# Changing a nanobody against a thiamine-binding protein domain

The starting design is a nanobody that sits against a mostly helical face of its target, a thiamine-binding protein domain-containing protein from Bacillota. Every structure and outcome described here comes from computational prediction rather than measurement.

Target sequence: MANAVMAIQVLPEADSTKELLRLVDVAIAEIDAAGMSYEVGAFETTIEGDLDNLMKLLHRIQISVTDSGAPRISNYIKLSYAPAEHILTTDEKLAKYREVNNKNSHQIK

Starting nanobody: QVQLQESGGGLVQPGGSLRLSCAASGFSFGIMIDSWVRQAPGEGREWVSSIVVQYGSTYYADSVKGRFTIARDNVKNTLYLLMDSLKSDDTAVYYCARISLGSRIYTSWGQGTQVTVSS

Co-folded model of the target and the binder:
Amino acid sequence: MANAVMAIQVLPEADSTKELLRLVDVAIAEIDAAGMSYEVGAFETTIEGDLDNLMKLLHRIQISVTDSGAPRISNYIKLSYAPAEHILTTDEKLAKYREVNNKNSHQIK
Amino acid sequence: QVQLQESGGGLVQPGGSLRLSCAASGFSFGIMIDSWVRQAPGEGREWVSSIVVQYGSTYYADSVKGRFTIARDNVKNTLYLLMDSLKSDDTAVYYCARISLGSRIYTSWGQGTQVTVSS
């Protein structure tokens, strides 16, 4: 069950845009392979999961990207952790959809 | 384009072991993630295990940790799933899949192999 969310932007050093994109794909491969729910955004990838699994994934990303040829890697990370909320309640999930559905029903065109 | 073929399924008693194979043929470009996914009767697909082909990083679903091992033979281009301490809950059709991350994202699936754990 998810008790944490990590948003990560991976910034490997690279000599070209092509090389940069390849190194970012290394990170995306590790994220996908880790089996947690994730979404790739324009600036960052958001991953939901257990804190321990997220920290293991973060560590593997650093090693895999630098082993692939990045001489240095920087990261911007946002992390939320809630040890008392290992299981999201159904009401909490449904409440946000009710609000979003109500707001967006007048803006669809 | 890659084609995937699973083999090695069968009937096994609880506590038994089995090795699944997934032979890949054809071309894959970019970074590849090889996965095992299973589907029990009347249920959705459940992710089991993945390996990042170029880096060897391995990941397991909590339900199989400590019992299953994913591995690859890169020379034979063959993916394995070594299953130990099998339980009735492991009964499913097991599929292998490959995601390739290059200029395009491409996903290929095998046809599946049946694993049945029954006394």
């Amino acid at each position: 069950m998810a008790n944490a969310v990590m948003a990560i932007q991976v910034l490997p050093e690279a000599d070209s845009t092509k090389e940069l994109l390849r190194l970012v794909d290394v990170a995306i491969a590790e994220i996908d392979a880790a089996g947690m729910s994730y979404e790739v955004g324009a600036f960052e990838t958001t991953i939901e999961g257990d804190l321990d699994n997220l920290m293991k994934l973060l560590h593997r990303i650093q090693i895999s990207v630098t082993d692939s040829g990045a001489p240095r890697i920087s990261n911007y990370i946002k992390l939320s952790y809630a040890p008392a909320e290992h299981i999201l309640t159904t009401d909490e999930k449904l409440a946000k959809y009710r609000e979003v559905n109500n707001k967006n029903s007048h803006q669809i065109k | 384009q890659v084609q995937l073929q699973e083999s090695g399924g069968g009937l096994v008693q609880p506590g038994g072991s089995l090795r699944l194979s997934c032979a890949a043929s054809g071309f894959s470009f970019g970074i590849m993630i090889d996965s095992w996914v299973r589907q029990a009767p009347g249920e959705g697909r459940e992710w089991v295990s993945s390996i990042v082909v170029q880096y060897g990083s391995t990941y397991y679903a909590d339900s199989v940790k400590g019992r299953f091992t994913i591995a690859r033979d890169n020379v034979k281009n063959t993916l394995y799933l070594l299953m130990d301490s099998l339980k009735s809950d492991d009964t499913a059709v097991y599929y292998c899949a490959r995601i390739s991350l290059g200029s395009r994202i491409y996903t290929s699936w095998g046809q599946g192999t049946q694993v049945t754990v029954s006394s």

Residues are numbered sequentially along each chain, without an antibody numbering scheme.

All three of the nanobody's binding loops reach the target. In CDR1, I31 rests on target D25, V26 and A29, while I33 covers target A29 and A33. In CDR3, L101 meets target I28 and A29. The framework adds W47, against target A34 and G35.

In CDR2, S50 touches target A33, V52 lies over target A29 and E30, and Y55 reaches target V26 and S68. Binder S57 and Y59 both hydrogen bond to target E30, and the backbone of binder T58 bonds to target R60. Each step below is made on, and compared with, the best design so far, called the working design.

Step 1. Does the I33R variant outperform the working design at binding? Result: No, it is predicted to underperform by a wide margin. Isoleucine at this CDR1 position lies against target A29 and A33, and with arginine the nanobody has no reliable placement. Alanines offer only methyl groups, so a long, charged side chain probably finds neither room nor a partner there.

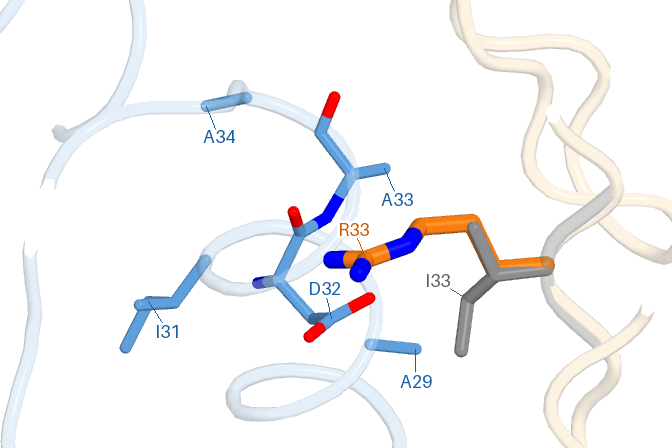
I33R overlaid on the earlier pose near target A29, D32 and A33, with the old side chain gray, the new one orange and target residues blue. Here and below, any dashes link polar atoms that lie close in one sampled model; the text goes by what most predictions agree on, which may be fewer bonds.

Step 2. Is L101F likely to strengthen binding? Result: No, it is predicted to weaken it greatly. The CDR3 leucine touches target I28 and A29, whereas the phenylalanine variant cannot be placed with confidence. Both side chains are hydrophobic, and the contacts do not explain why the exchange goes so poorly in this design.

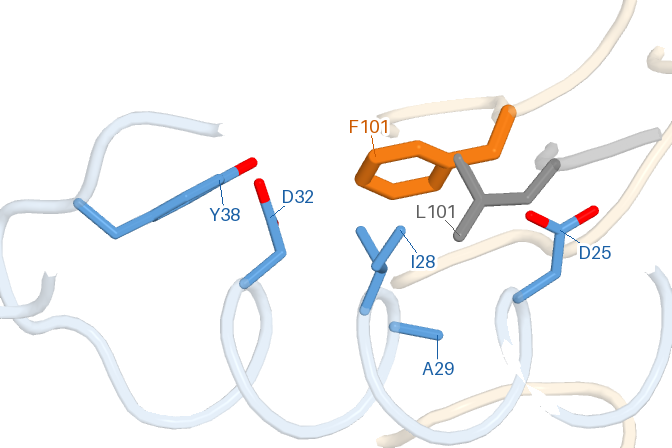
L101F beside target D25, I28, A29, D32 and Y38.

Step 3. Does the variant with I33M and G102D bind less or more avidly than the working design? Result: Far less avidly, by prediction. Beforehand, binder I33 covers target A29 and A33, and G102 in CDR3 only grazes target D25. Afterward, no convincing complex emerges. The new aspartate could be repelled by target D25, or methionine could be too long for the alanine patch, but this step cannot separate the two.

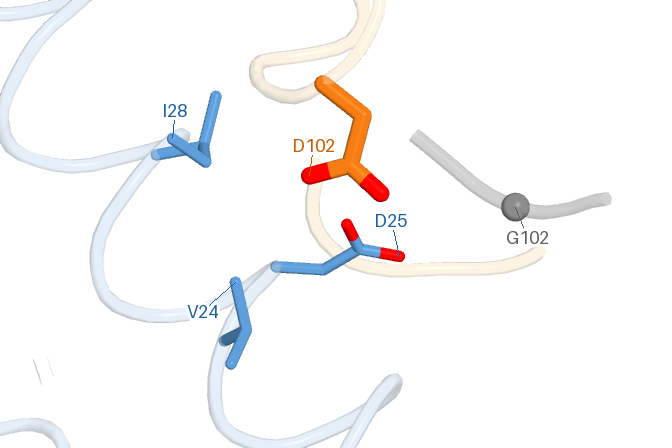
G102D overlaid on the earlier pose near target V24, D25 and I28.

Step 4. Is I33V likely to be harmful to binding? Result: No, a large benefit is predicted. Valine keeps isoleucine's contacts with target A29 and A33, and binder L101 now also reaches target D25. Valine is branched and hydrophobic like isoleucine but one carbon smaller, which may let the nanobody settle closer to the helix. I33V joins the working design.

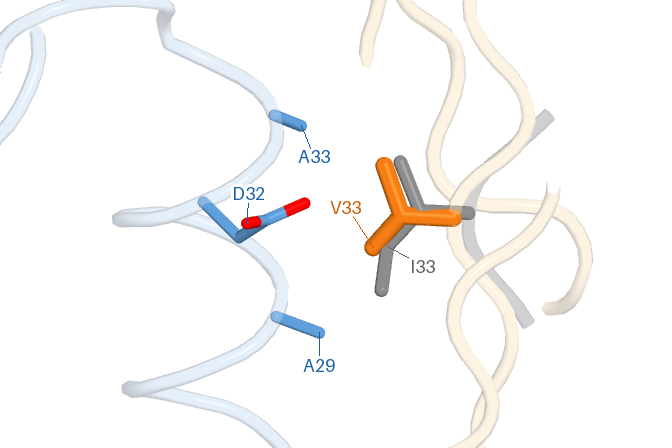
I33V beside target A29, D32 and A33.

Step 5. Does the Y55S variant outperform the working design? Result: Yes, it is predicted to bind better. The CDR2 tyrosine leans on target V26 and S68 and hydrogen bonds to the latter. Serine trades these contacts for a hydrogen bond to target E30, while binder I31 loses touch with target A29. A short hydroxyl side chain aimed at a charged carboxylate seems to be worth more than what is given up. Y55S is carried forward.

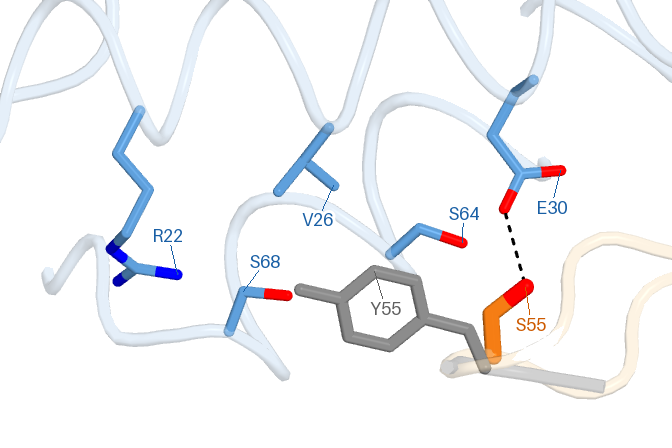
Y55S with target V26, E30 and S68.

Step 6. Are I31Y and S57E together likely to strengthen binding? Result: No, they are expected to weaken it severely. In the working design, I31 touches target D25 and V26, and S57 hydrogen bonds to target E30. The variant has no dependable pose. Glutamate would replace a hydrogen bond donor with a negative charge beside another negative charge, a plausible cost, though the bulky tyrosine may contribute too.

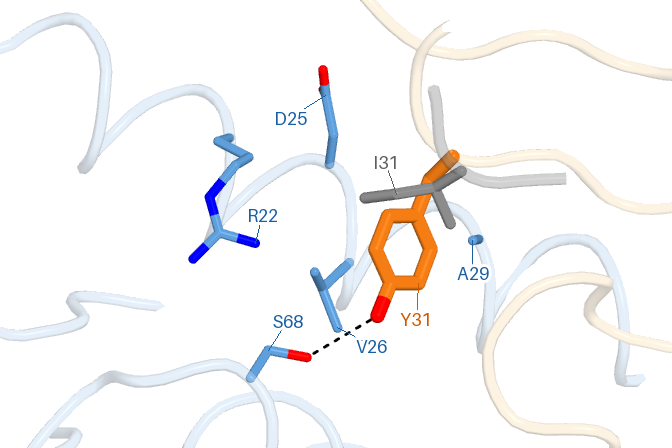
I31Y with target R22, D25, V26 and A29.

Step 7. Does the variant with V33K and I99R bind less or more avidly? Result: Much less avidly, according to the prediction. Binder V33 sits on target A29 and A33, and I99 in CDR3 just brushes target D32. With both replaced, the nanobody's position becomes uncertain. Burying lysine against alanines is the likelier problem, given step 1, but neither change is tested alone.

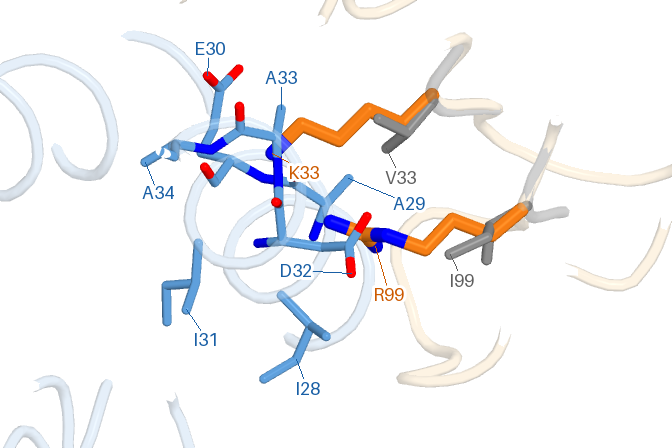
V33K and I99R overlaid on the earlier pose near target A29, D32 and A33.

Step 8. Is V33F likely to harm binding? Result: Yes, the predicted harm is large. Valine's fit against target A29 and A33 gives way to a complex that cannot be modelled confidently. Phenylalanine carries no charge, which suggests that size matters in its own right at this position and that being hydrophobic is not enough.

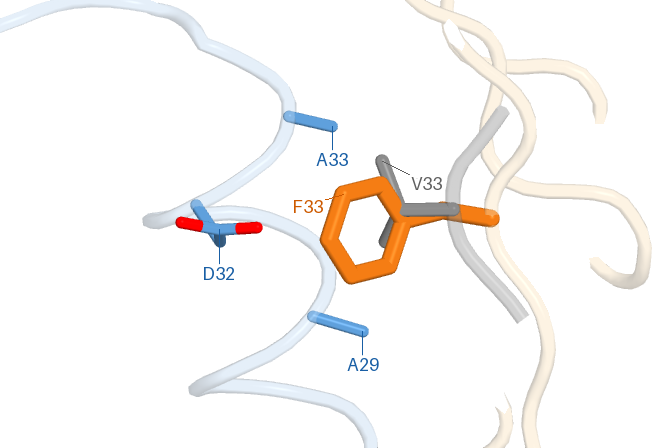
V33F beside target A29, D32 and A33.

Step 9. Does the variant with S57N and G102A outperform the working design? Result: No, its predicted binding is far worse. Binder S57 donates a hydrogen bond to target E30, G102 lies at the edge of contact with target D25, and the variant finds no clear placement. Asparagine may miss serine's bonding geometry, or alanine may restrict a loop shape that glycine allows. Either change could be responsible.

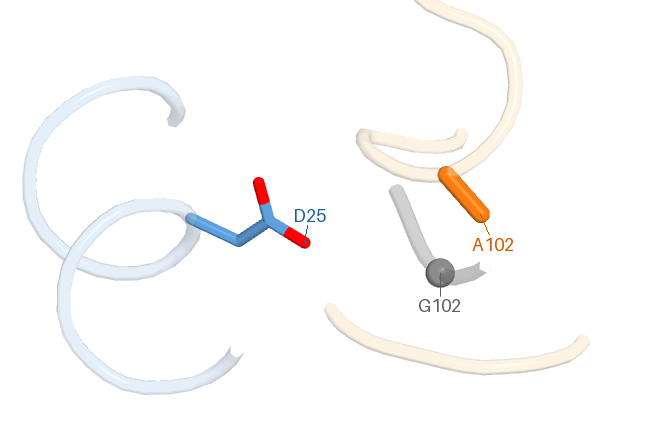
G102A overlaid on the earlier pose near target D25.

Step 10. Is S50I likely to strengthen binding? Result: No, a steep loss is predicted. In the working design, this CDR2 serine nestles against target A33 and hydrogen bonds to its backbone. The isoleucine variant yields no trustworthy pose. Its side chain cannot make that bond, and the extra bulk probably crowds a spot where the two proteins come close.

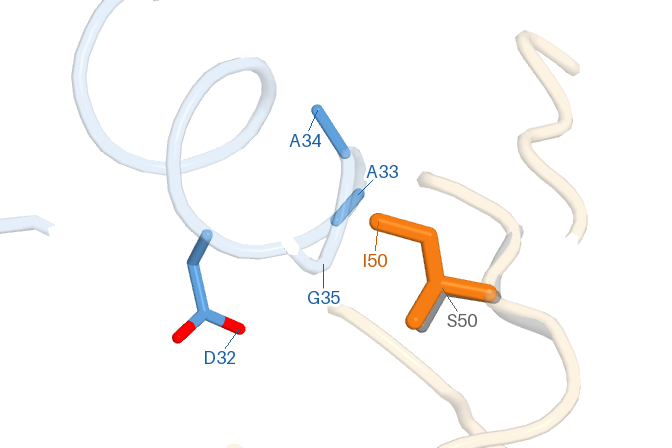
S50I overlaid on the earlier pose near target A33, A34 and G35.

Step 11. Does the Y59R variant bind less or more avidly than the working design? Result: Far less avidly, as modelled. This CDR2 tyrosine hydrogen bonds to target E30 while spreading across target A33, A34, L57 and R60. With arginine, the binding arrangement is unresolved. Arginine could in principle pair with target E30, but it lacks the aromatic ring and would bring positive charge close to target R60.

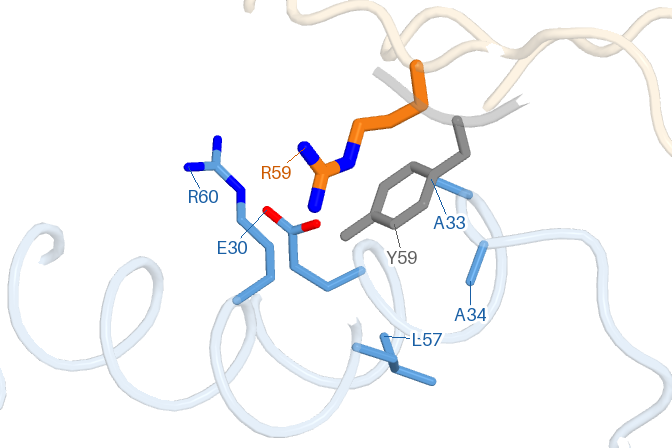
Y59R among target E30, A33, A34, L57 and R60.

Step 12. Is I31T likely to be harmful to binding? Result: No, it is predicted to be about neutral. Isoleucine touches target D25 and V26, while threonine keeps only the contact with D25. This suggests that reaching target V26 from here adds little, and that a small polar side chain is acceptable. With no clear gain, the working design keeps I31.

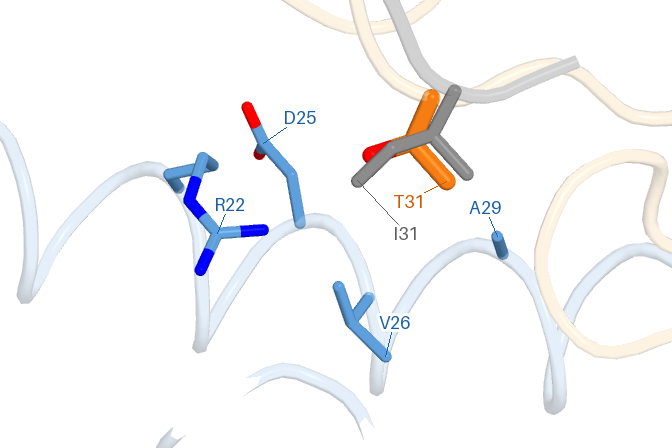
I31T with target R22, D25, V26 and A29.

Step 13. Does the Y59V variant outperform the working design? Result: No, it is predicted to fall far short. Tyrosine bonds to target E30 and spans the surface from target A33 and A34 to L57 and R60, while valine leaves the nanobody without a credible pose. Valine has neither the hydroxyl nor the reach. Together with step 11, this points to a need for tyrosine's particular shape and chemistry.

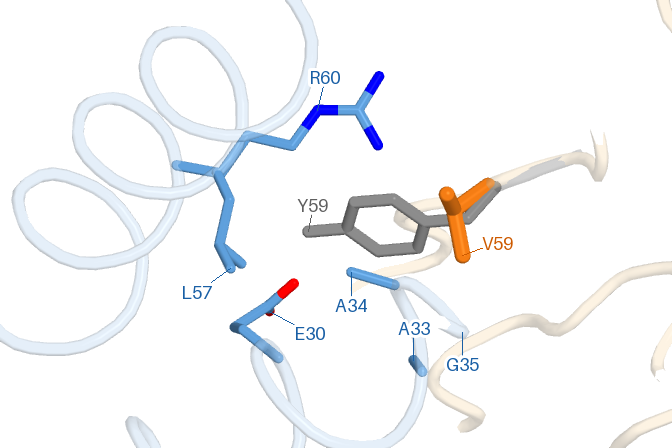
Y59V overlaid on the earlier pose near target E30, A34, L57 and R60.

Step 14. Is V52R likely to strengthen binding? Result: No, much weaker binding is expected. The CDR2 valine presses on target A29 and E30, and the arginine variant cannot be positioned reliably. A nearby glutamate might seem to invite a positive charge, but target E30 already bonds to binder S55, S57 and Y59. A long arginine may disrupt that arrangement.

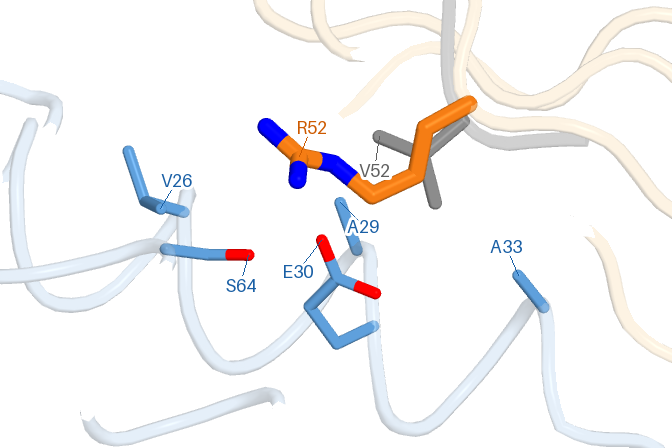
V52R overlaid on the earlier pose near target V26, A29 and E30.

Step 15. Does the variant with I31Y alone bind less or more avidly? Result: Less avidly, by prediction. Tyrosine keeps isoleucine's contact with target V26, loses target D25, and both touches and hydrogen bonds to target R22. The new bond apparently does not repay the cost of fitting a larger ring. The loss is milder than in step 6, which suggests that S57E adds damage there. The working design stays as it is.

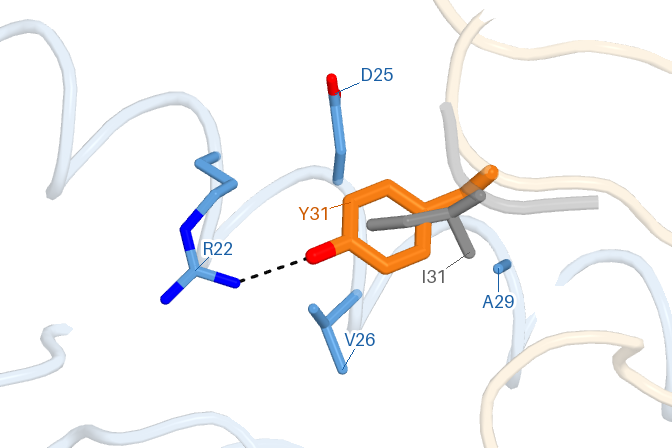
I31Y beside target R22, D25, V26 and A29.

Step 16. Are S28T and M32I likely to harm binding? Result: No, the predicted effect is roughly neutral. Neither CDR1 position holds a lasting contact with the target, before or after. Both changes broadly preserve side chain character away from the contact surface, which probably explains the indifference. Neither is carried forward.

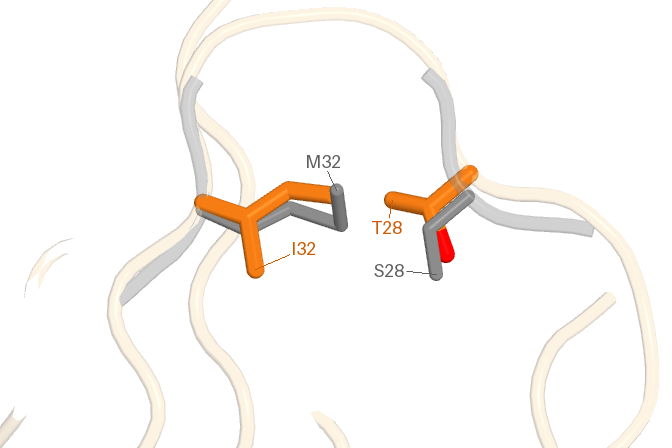
S28T and M32I, with no target residue close enough to draw.

Step 17. Does the V52F variant outperform the working design? Result: No, its computed binding is far poorer. Valine fits against target A29 and E30, but phenylalanine gives no well-defined complex. As with arginine in step 14, the replacement is much larger, so limited room against the helix is a reasonable reading of both outcomes.

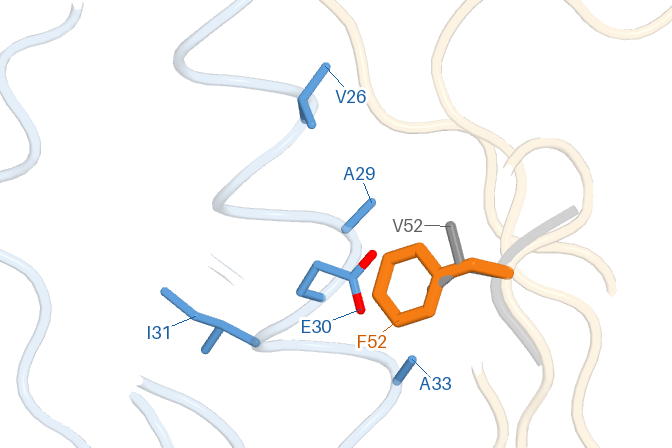
V52F overlaid on the earlier pose near target A29, E30 and A33.

Step 18. Are I99R and L101F together likely to strengthen binding? Result: Yes, stronger binding is predicted. Where binder I99 hardly reaches target D32, arginine forms a salt bridge with it. Binder F101 keeps leucine's contacts with target D25, I28 and A29 and extends to D32. Elsewhere, binder I31 regains target A29, and the backbone of binder T58 loses its bond to target R60. L101F fares badly in step 2, so its effect seems to depend on its company, here R99 and the earlier V33 and S55. The outcome also points toward V33K as the trouble in step 7. Neither change can take sole credit, and both enter the working design.

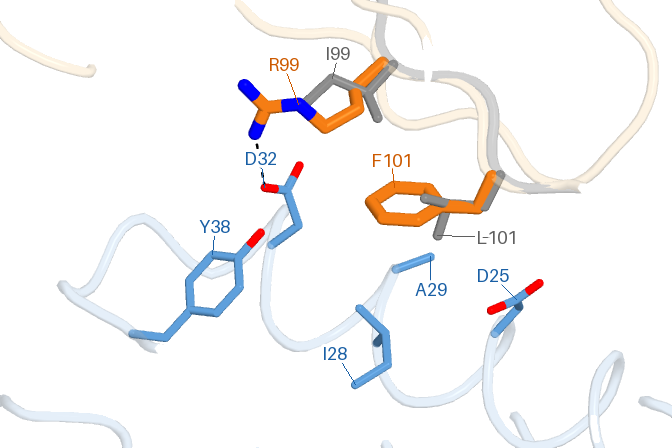
I99R and L101F with target D25, I28, A29 and D32.

Step 19. Does the V52S variant bind less or more avidly than the working design? Result: Far less avidly, as computed. Valine covers target A29 and E30, and with serine no reliable pose remains. Crowding cannot easily explain this, since serine is smaller. More likely the position needs valine's nonpolar surface as well as its compact size.

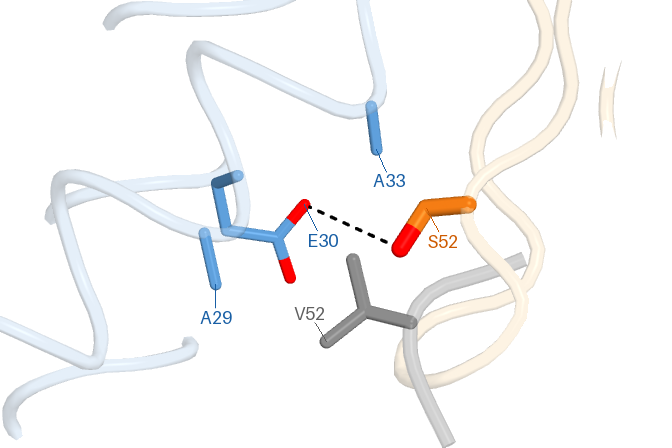
V52S beside target A29, E30 and A33.

The best design overall is the one from step 18, carrying I33V, Y55S, I99R and L101F. It is predicted to bind far better than the starting nanobody, and its interface is modelled with confidence.

Final nanobody: QVQLQESGGGLVQPGGSLRLSCAASGFSFGIMVDSWVRQAPGEGREWVSSIVVQSGSTYYADSVKGRFTIARDNVKNTLYLLMDSLKSDDTAVYYCARRSFGSRIYTSWGQGTQVTVSS

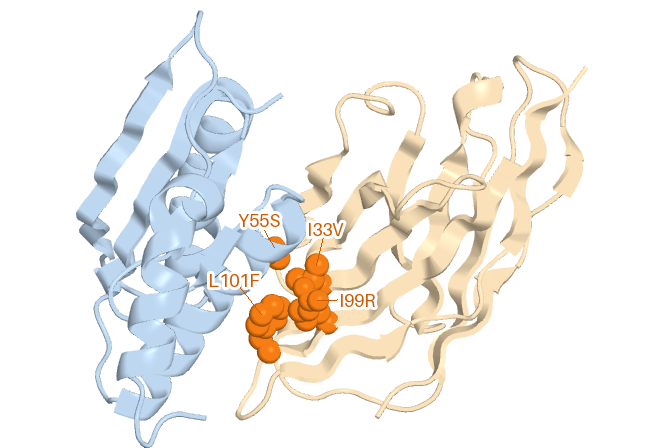
The whole final complex, with the target pale blue, the binder pale orange and side chains that differ from the start as orange spheres.

What does this target want from a binder? The predictions favor compact hydrophobic side chains over the helix surface around target A29 and A33. Valine is the best residue tried at both binder positions 33 and 52. Even isoleucine does much worse at 33, serine does much worse at 52, and arginine and phenylalanine fare poorly at both. Nearby, a small hydrogen bond donor suits binder position 50, where serine reaches the backbone of target A33.

Around target E30, the predictions favor hydroxyl groups, supplied by binder S55, S57 and Y59. The tyrosine also lies across target A33, A34, K56, L57 and R60, and neither arginine nor valine replaces it. In CDR3, binder R99 and F101 are favored as a pair, with a salt bridge to target D32 beside a ring lying along the helix. The framework contributes W47 against target A34 and G35, and K65 bonded to target N53, though no step tests either.

Binder position 31 accepts isoleucine or threonine but does less well with tyrosine, and positions 28 and 32 tolerate the mild changes tried. The predictions argue against bulk or charge over the target's alanine patch and against losing the binder's Y59 or S50. Binder S57 and G102 are also safest left alone, although the evidence for them comes only from paired changes.